# Fitting a helical minibinder to a Daphnia Copia-like domain

A surface that mixes exposed hydrocarbon with clustered charges poses a chemical problem: a binder must cover the nonpolar groups without leaving charged ones buried and unpaired. The target here, a retrotransposon Copia-like N-terminal domain-containing protein from Daphnia, presented such a surface to a two-helix, 69-residue minibinder.

Target: MNSAHKDVSHIAKYDGANFSLWKLGLFVLLEQNDLIDVTTGVFTLPEQAGEEIDEDIEDGIEDWRRKDVRARGFILSTTELSQQRLLISCTTAHQMWRTLSAQHLEHAADNRLDVQARFYSY

Starting binder: MSKKEKKLKKLEKRLERKVKRLKREHRRHLERLRRELGDLLGDEHFDRGERAYNRFLARAVRRALRRAA

Folding the sequences together gives this model.
């Protein structure tokens, strides 16, 4: 009864309604693994930047891909199945993070509008 | 000045121009992200991300010049 070997067990899984709590746990995990910037998108590979500079920064490309794979794994492992289906078409960790973030922001806005609409409908 | 030193100087200038363009594009990308996600991430995160990207580019330039030397 004294098994405390699962640090990941402390991270609430995202169920569609607990974004802030999920983000807190996820970002601690990402920070411990140096994955924050890849996930939030502030660190990104240049799109078709010109062949010369791509040759000179090739090590960064491989490092980015490795971090992206790990970050996608953490997002999926901390997301309940019902939410994972929103991520099926995502190919990067940033896309996954952005998809759930956008859903959360729209959900918060819809709740405010829905309350107002109830007072003025039939 | 030797031929090798002239080649390195020419490469350095070319890389500086490329880095300047990449920094500009990245800043515009961060401006877009800040507009869309700023409520979730905070201004310090974007400022730190810009500095980290610039350091990454500086490292890449130093590696390229060392290989050419």

All structures and outcomes below are computed predictions, unverified by experiment. Each mutant was built on the current lead, the best design so far, and only substitutions from an improved mutant were carried forward.

## Leu37Met/Leu41Gln/Arg48Gly/Phe56Tyr

The Leu37Met/Leu41Gln/Arg48Gly/Phe56Tyr mutant was predicted to be a far worse binder than the starting design. It could not be placed reliably on the target. Binder Leu41 had covered target Phe27 and Thr40, and binder Phe56 had covered target Phe43, Ile57 and Gly60. Polar groups may have suited neither patch, although no substitution was isolated.

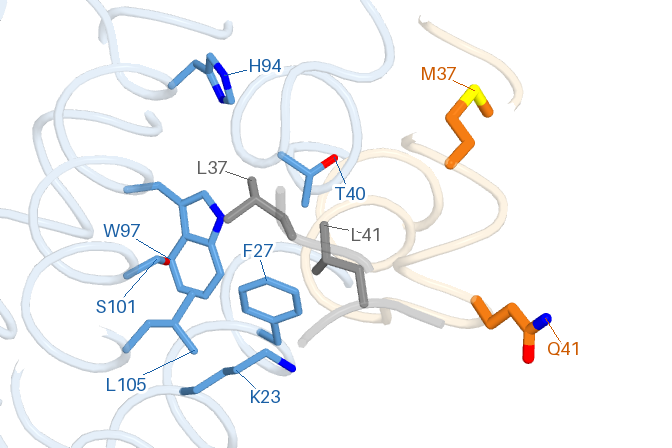
Leu37Met and Leu41Gln overlaid on the earlier pose, with old side chains gray, new ones orange and target residues, including Phe27, Thr40 and Trp97, blue. In every panel, a dashed line is a polar contact in that particular model; the discussion ignores those that don't recur across predictions.

## Leu37Glu

For Leu37Glu, predicted binding was stronger than that of the starting design. Leucine had only grazed target His94, Trp97, Ser101 and Leu105, whereas glutamate formed a salt bridge with target Arg98, probably a better use of this position. Binder Arg48 also gained a bridge to target Glu31. This mutant became the current lead.

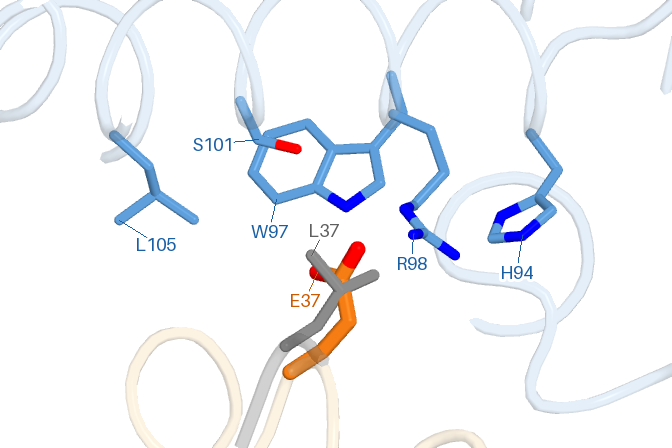
Leu37Glu with target His94, Trp97, Arg98, Ser101 and Leu105.

## Leu15Trp/Glu36Gln/Phe56Val/Arg63Tyr

What Leu15Trp/Glu36Gln/Phe56Val/Arg63Tyr did was sharply reduce predicted binding. No dependable bound structure emerged. Binder Leu15 and Arg63 had lacked stable contacts, so the likelier causes were shrinking binder Phe56 and neutralizing binder Glu36, a partner of target Arg98.

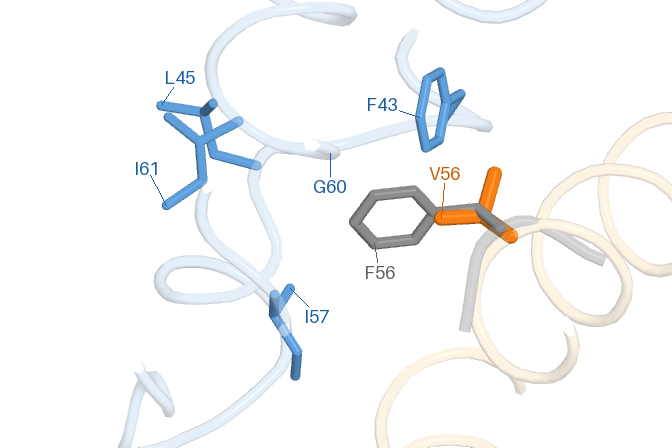
Phe56Val with target Phe43, Ile57 and Gly60.

## His45Phe

His45Phe produced weaker binding in the model. Histidine had rested against target Phe27, and phenylalanine kept that contact while adding target Ile36. These contacts did not explain the decline.

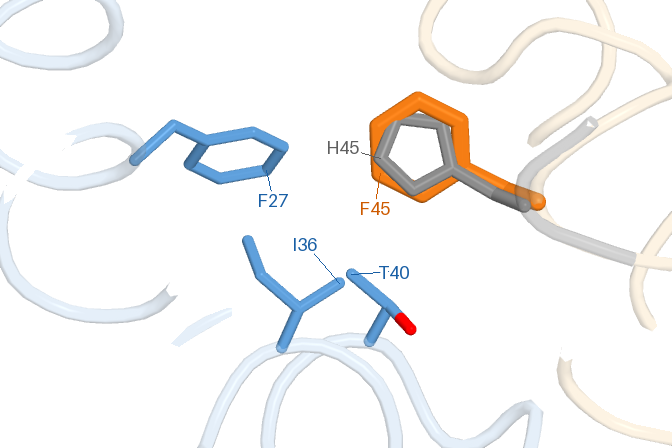
His45Phe with target Phe27, Ile36 and Thr40.

## Glu25Met/Arg48Asn

Introducing Glu25Met/Arg48Asn gave a decline in predicted binding. Methionine gained contact with target Glu51, but the short, neutral asparagine surrendered arginine's salt bridges to target Glu31 and Asp37. That loss probably outweighed new bridges elsewhere.

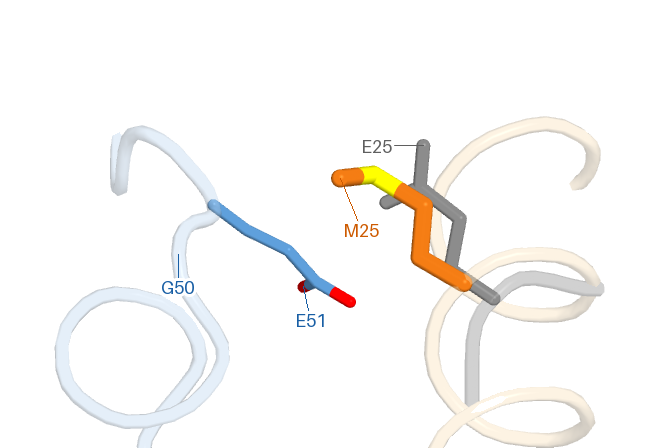
Glu25Met with target Gly50 and Glu51.

## Phe56Ile

The computed verdict on Phe56Ile was greatly reduced binding. Without the ring that had lain against target Phe43, Ile57 and Gly60, the binder found no convincing placement. Isoleucine is also hydrophobic, so this single substitution suggested that the patch required phenylalanine's size or flat shape.

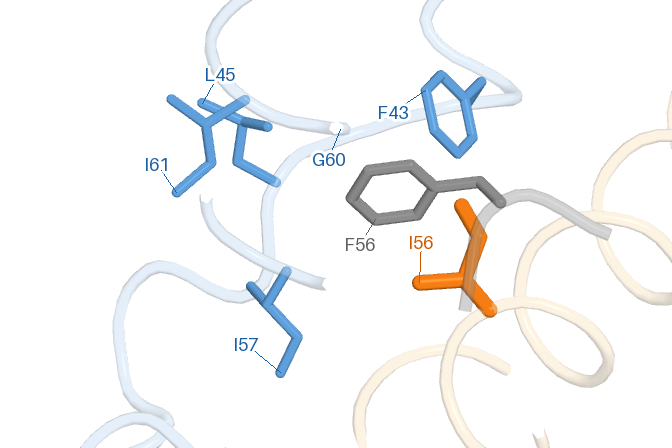
Phe56Ile with target Phe43, Ile57 and Gly60.

## Leu22Val/Glu25Asp/Ala52Leu/Arg67Asp

Leu22Val/Glu25Asp/Ala52Leu/Arg67Asp was modelled as a much worse binder than the current lead. Reversing the charge of binder Arg67 removed its salt bridge to target Asp56. Binder residue 52 exchanged target Phe43 for Asp37, a poor partner for leucine, and binder Arg48 lost target Glu31. Any of these changes could have contributed.

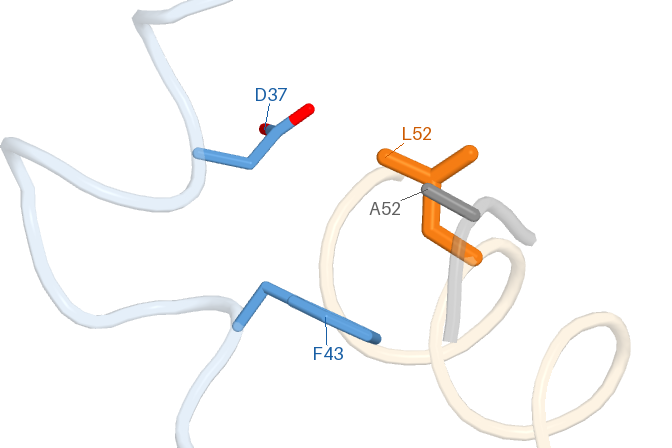
Ala52Leu with target Asp37 and Phe43.

## Arg24Lys/Glu25Ala/Glu37Gln/Tyr53Phe

With Arg24Lys/Glu25Ala/Glu37Gln/Tyr53Phe, computed binding was stronger than that of the current lead. Binder Gln37 traded the bridge to target Arg98 for hydrogen bonds to target Trp97 and Ser101, fitting an amide's ability to both donate and accept. Binder Phe53 kept target Phe43 and added Pro46, while binder Ala25 touched target Glu51, perhaps relieving repulsion between acids. Binder Lys24 made no lasting contact. All four substitutions were carried forward, their separate contributions unresolved.

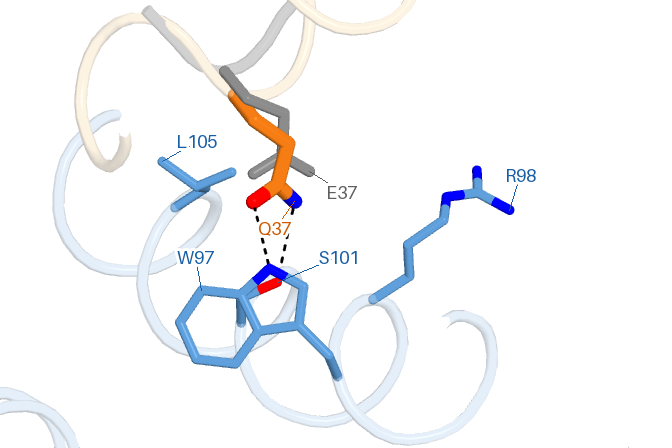
Glu37Gln with target Trp97, Arg98, Ser101 and Leu105.

## His26Tyr

What His26Tyr did was cut predicted binding severely. Histidine had hydrogen-bonded to the target backbone at both Val42 and Thr44, and tyrosine kept only the bond to Val42. The compact imidazole, with its two nitrogens, apparently fitted this loop better than the longer phenol.

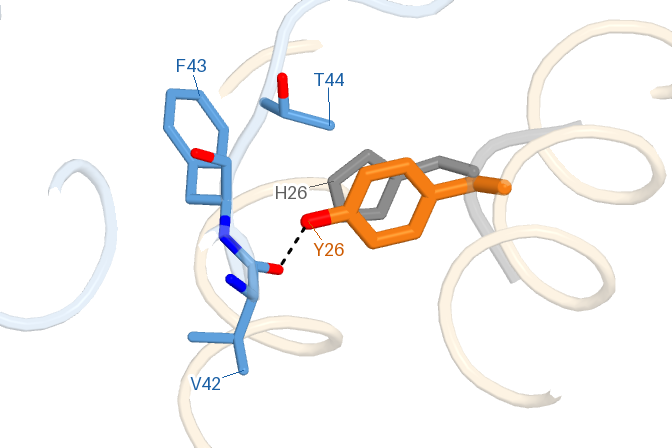
His26Tyr with target Val42, Phe43 and Thr44.

## Phe53Tyr/Ala60Glu

Phe53Tyr/Ala60Glu produced weaker predicted binding. The restored tyrosine lost contact with target Pro46. Binder residue 60 still touched target Ile57, but now placed a carboxylate beside a nonpolar residue in an acidic neighborhood, which was plausibly costly.

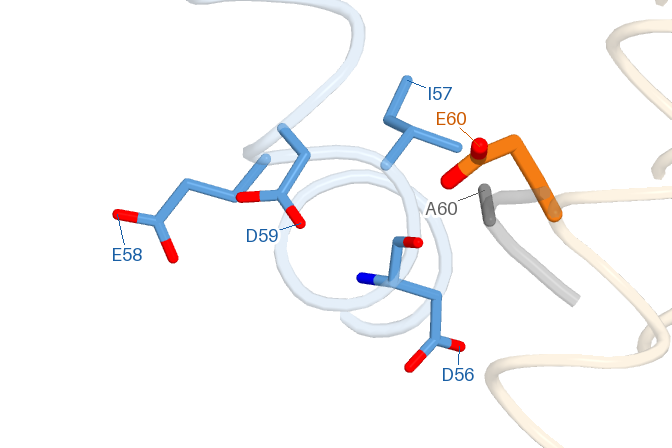
Ala60Glu with target Asp56, Ile57, Glu58 and Asp59.

## Ala25Glu/Arg59Asp

Introducing Ala25Glu/Arg59Asp brought a decline in modelled binding. Binder residue 25 no longer touched target Glu51, and binder Arg21 lost its salt bridge to the same residue. Binder position 59 had no regular partner in either form, but both substitutions added negative charge that the target's acidic stretch may have repelled.

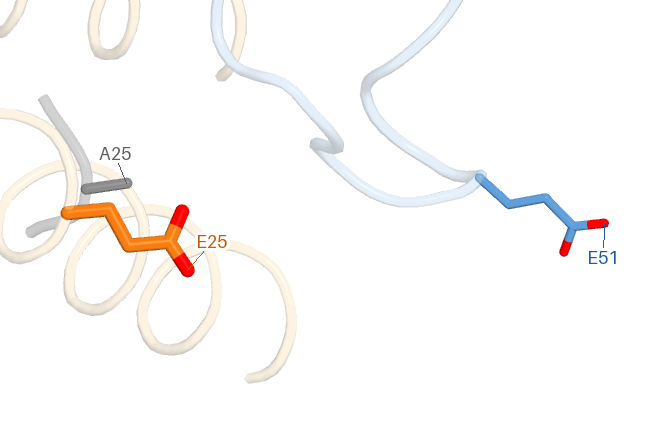
Ala25Glu with target Glu51.

## Phe46Tyr/Ala52Val

The verdict on Phe46Tyr/Ala52Val was essentially unchanged predicted binding. Tyrosine still covered target Val42, and valine, like alanine, met target Phe43. These modest enlargements seemed tolerated, but were not retained.

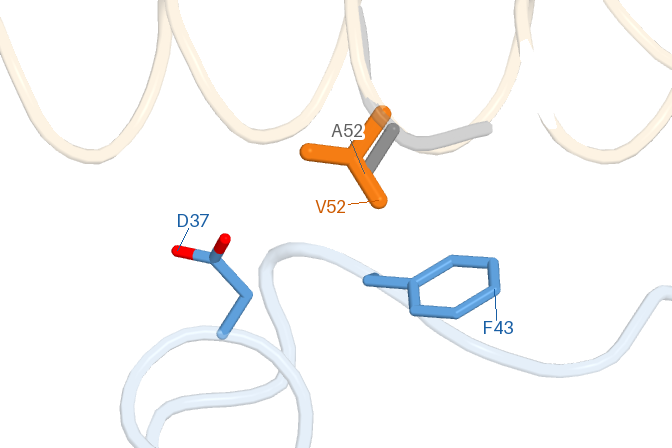
Ala52Val with target Asp37 and Phe43.

## Arg21Phe/Leu22Met/Leu33Met/Asp39Lys

Arg21Phe/Leu22Met/Leu33Met/Asp39Lys was predicted to be a far worse binder than the current lead. Binder Phe21 forfeited the bridge to target Glu51, binder Met22 retained only target Pro46, and binder Lys39 approached the like charge of target Arg112. Together these probably outweighed the new contact between binder Met33 and target His94.

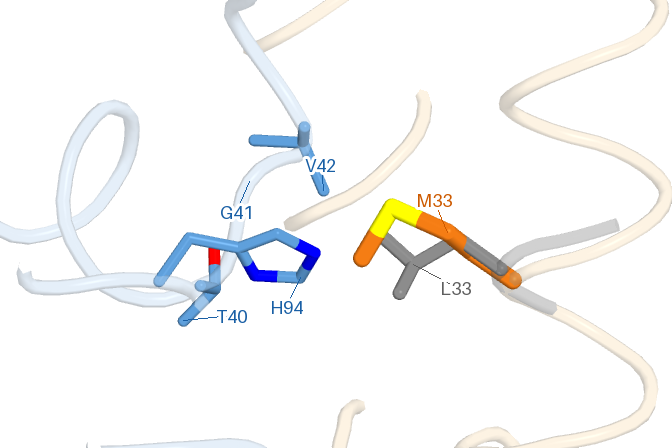
Leu33Met with target Thr40, Gly41, Val42 and His94.

## Phe56Leu/Leu57Gly

For Phe56Leu/Leu57Gly, modelled binding was far weaker than that of the current lead. Binder Leu56 did not maintain the ring's contacts with target Phe43, Pro46 and Gly60. Binder position 57 had no consistent target contact, although glycine there may have loosened the second helix.

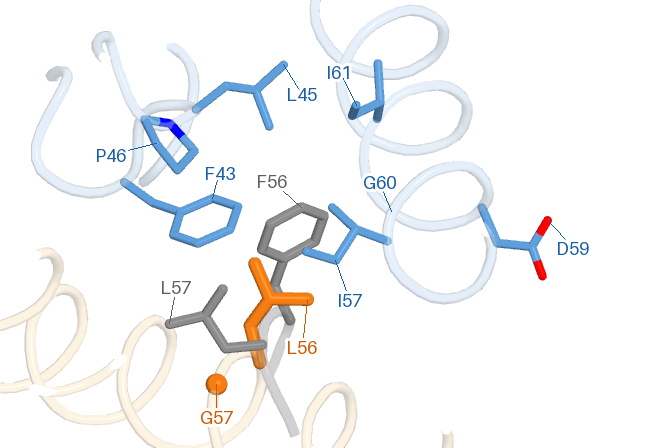
Phe56Leu/Leu57Gly with target Phe43, Pro46, Ile57 and Gly60.

## Lys18Asn/Leu22Arg

What Lys18Asn/Leu22Arg did was boost predicted binding. Binder Leu22 had lain against target Pro46, Glu51 and Ile57; arginine instead bridged to target Asp54 and hydrogen-bonded to the backbone of target Glu47. Binder Asn18 gave up lysine's bridges to target Asp54 and Asp56 for a hydrogen bond to target Glu51. The pair seemingly positioned its charge and donors better along this acidic stretch, and both joined the current lead.

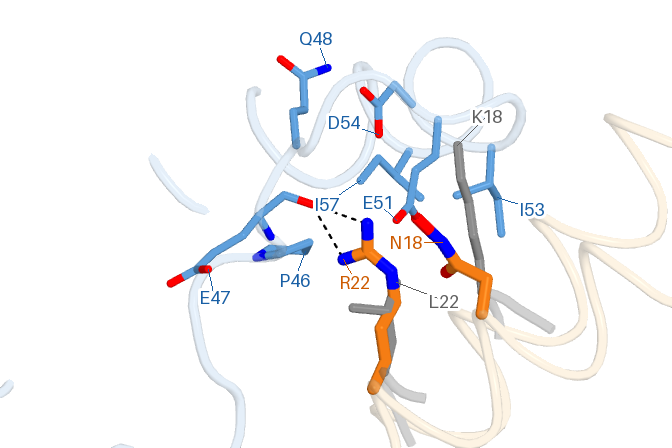
Lys18Asn/Leu22Arg with target Pro46, Glu47, Glu51 and Asp54.

## Leu30Met/Gln37Leu/Leu40Asp/His45Arg

Leu30Met/Gln37Leu/Leu40Asp/His45Arg produced much weaker computed binding. Binder Asp40 paired with target Lys23 but abandoned leucine's packing against target Phe19, Ser101 and Leu105. Binder Arg45 merely took over target Glu31 and Asp37 from binder Arg48. Binder Leu37 lost glutamine's hydrogen bonds, while binder Met30 stayed on target Val42. The new salt bridges apparently could not repay the losses.

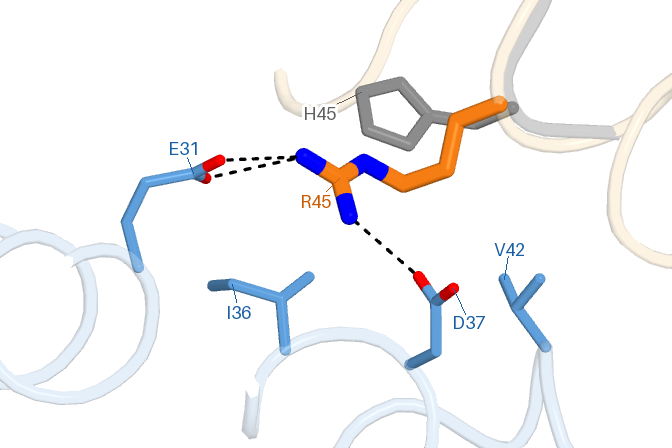
His45Arg with target Glu31, Ile36 and Asp37, the old binder overlaid on the new pose.

## Leu15Val/Glu36Asp/Gly49Asp/Phe56Leu

Introducing Leu15Val/Glu36Asp/Gly49Asp/Phe56Leu gave a steep decline in predicted binding. No reliable complex was obtained. Removing binder Phe56 was again suspect, but so were adding an acid near target Asp37 and shortening the side chains that had reached target Ile53 and Arg98.

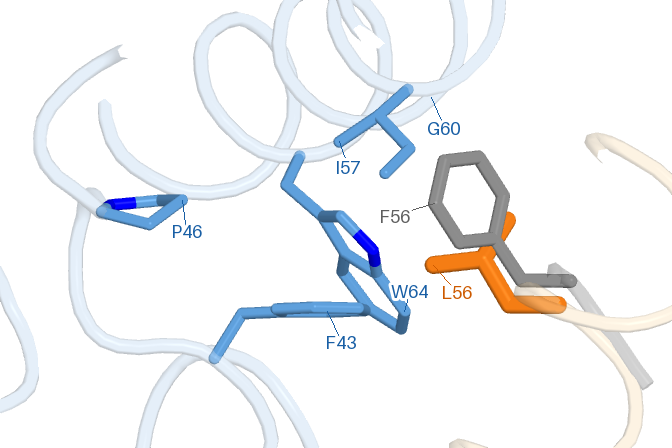
Phe56Leu with target Phe43, Pro46, Ile57 and Gly60.

## Phe46Asn

The model's verdict on Phe46Asn was greatly reduced binding. Asparagine scarcely reached target Val42, which phenylalanine had covered, and binder Gln37 lost its hydrogen bond to target Ser101. Since tyrosine had been tolerated here, a large ring probably mattered.

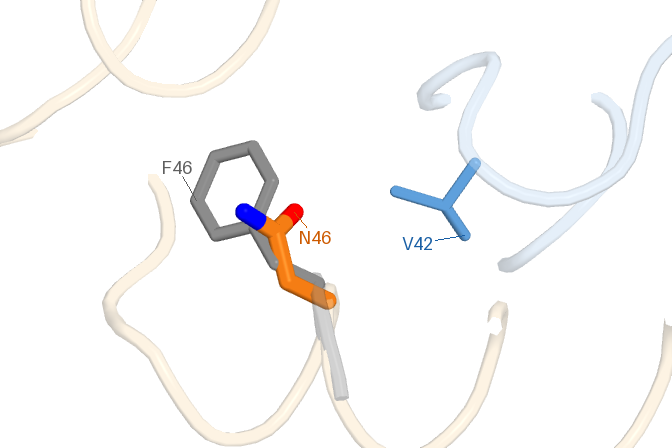
Phe46Asn with target Val42.

## The resulting design

The best design was the Lys18Asn/Leu22Arg mutant, which also differed from the start by Arg24Lys/Glu25Ala/Leu37Gln/Tyr53Phe. It was predicted to bind far better than the starting design, through a confidently modelled interface.

Final binder: MSKKEKKLKKLEKRLERNVKRRKKAHRRHLERLRREQGDLLGDEHFDRGERAFNRFLARAVRRALRRAA

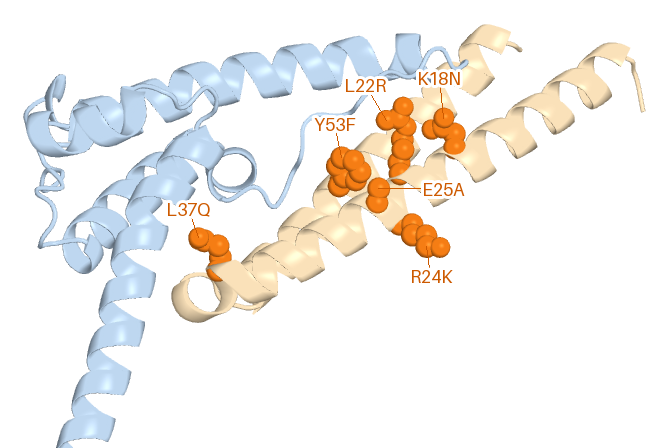
The final complex, with the target pale blue, the binder pale orange and side chains changed from the start as orange spheres.

## What the target asked of a binder

The predictions favored aromatic packing: binder Phe56 against target Phe43, Pro46, Ile57 and Gly60, binder Phe53 also on target Phe43, and a ring at binder position 46 over target Val42. Binder Leu40 and Leu41 covered target Phe19 and Phe27. Histidine was preferred to the larger rings tried at binder positions 26 and 45.

Around these contacts, the predictions favored matched polar groups: glutamine or glutamate at binder position 37, binder Glu36 facing target Arg98, and binder arginines 21, 22, 48 and 67 facing target acids. They disfavored replacing binder Phe56, shrinking binder Phe46, adding negative charge near the target's acidic stretch, and trading nonpolar packing for salt bridges, although the last two lessons rested on combined substitutions.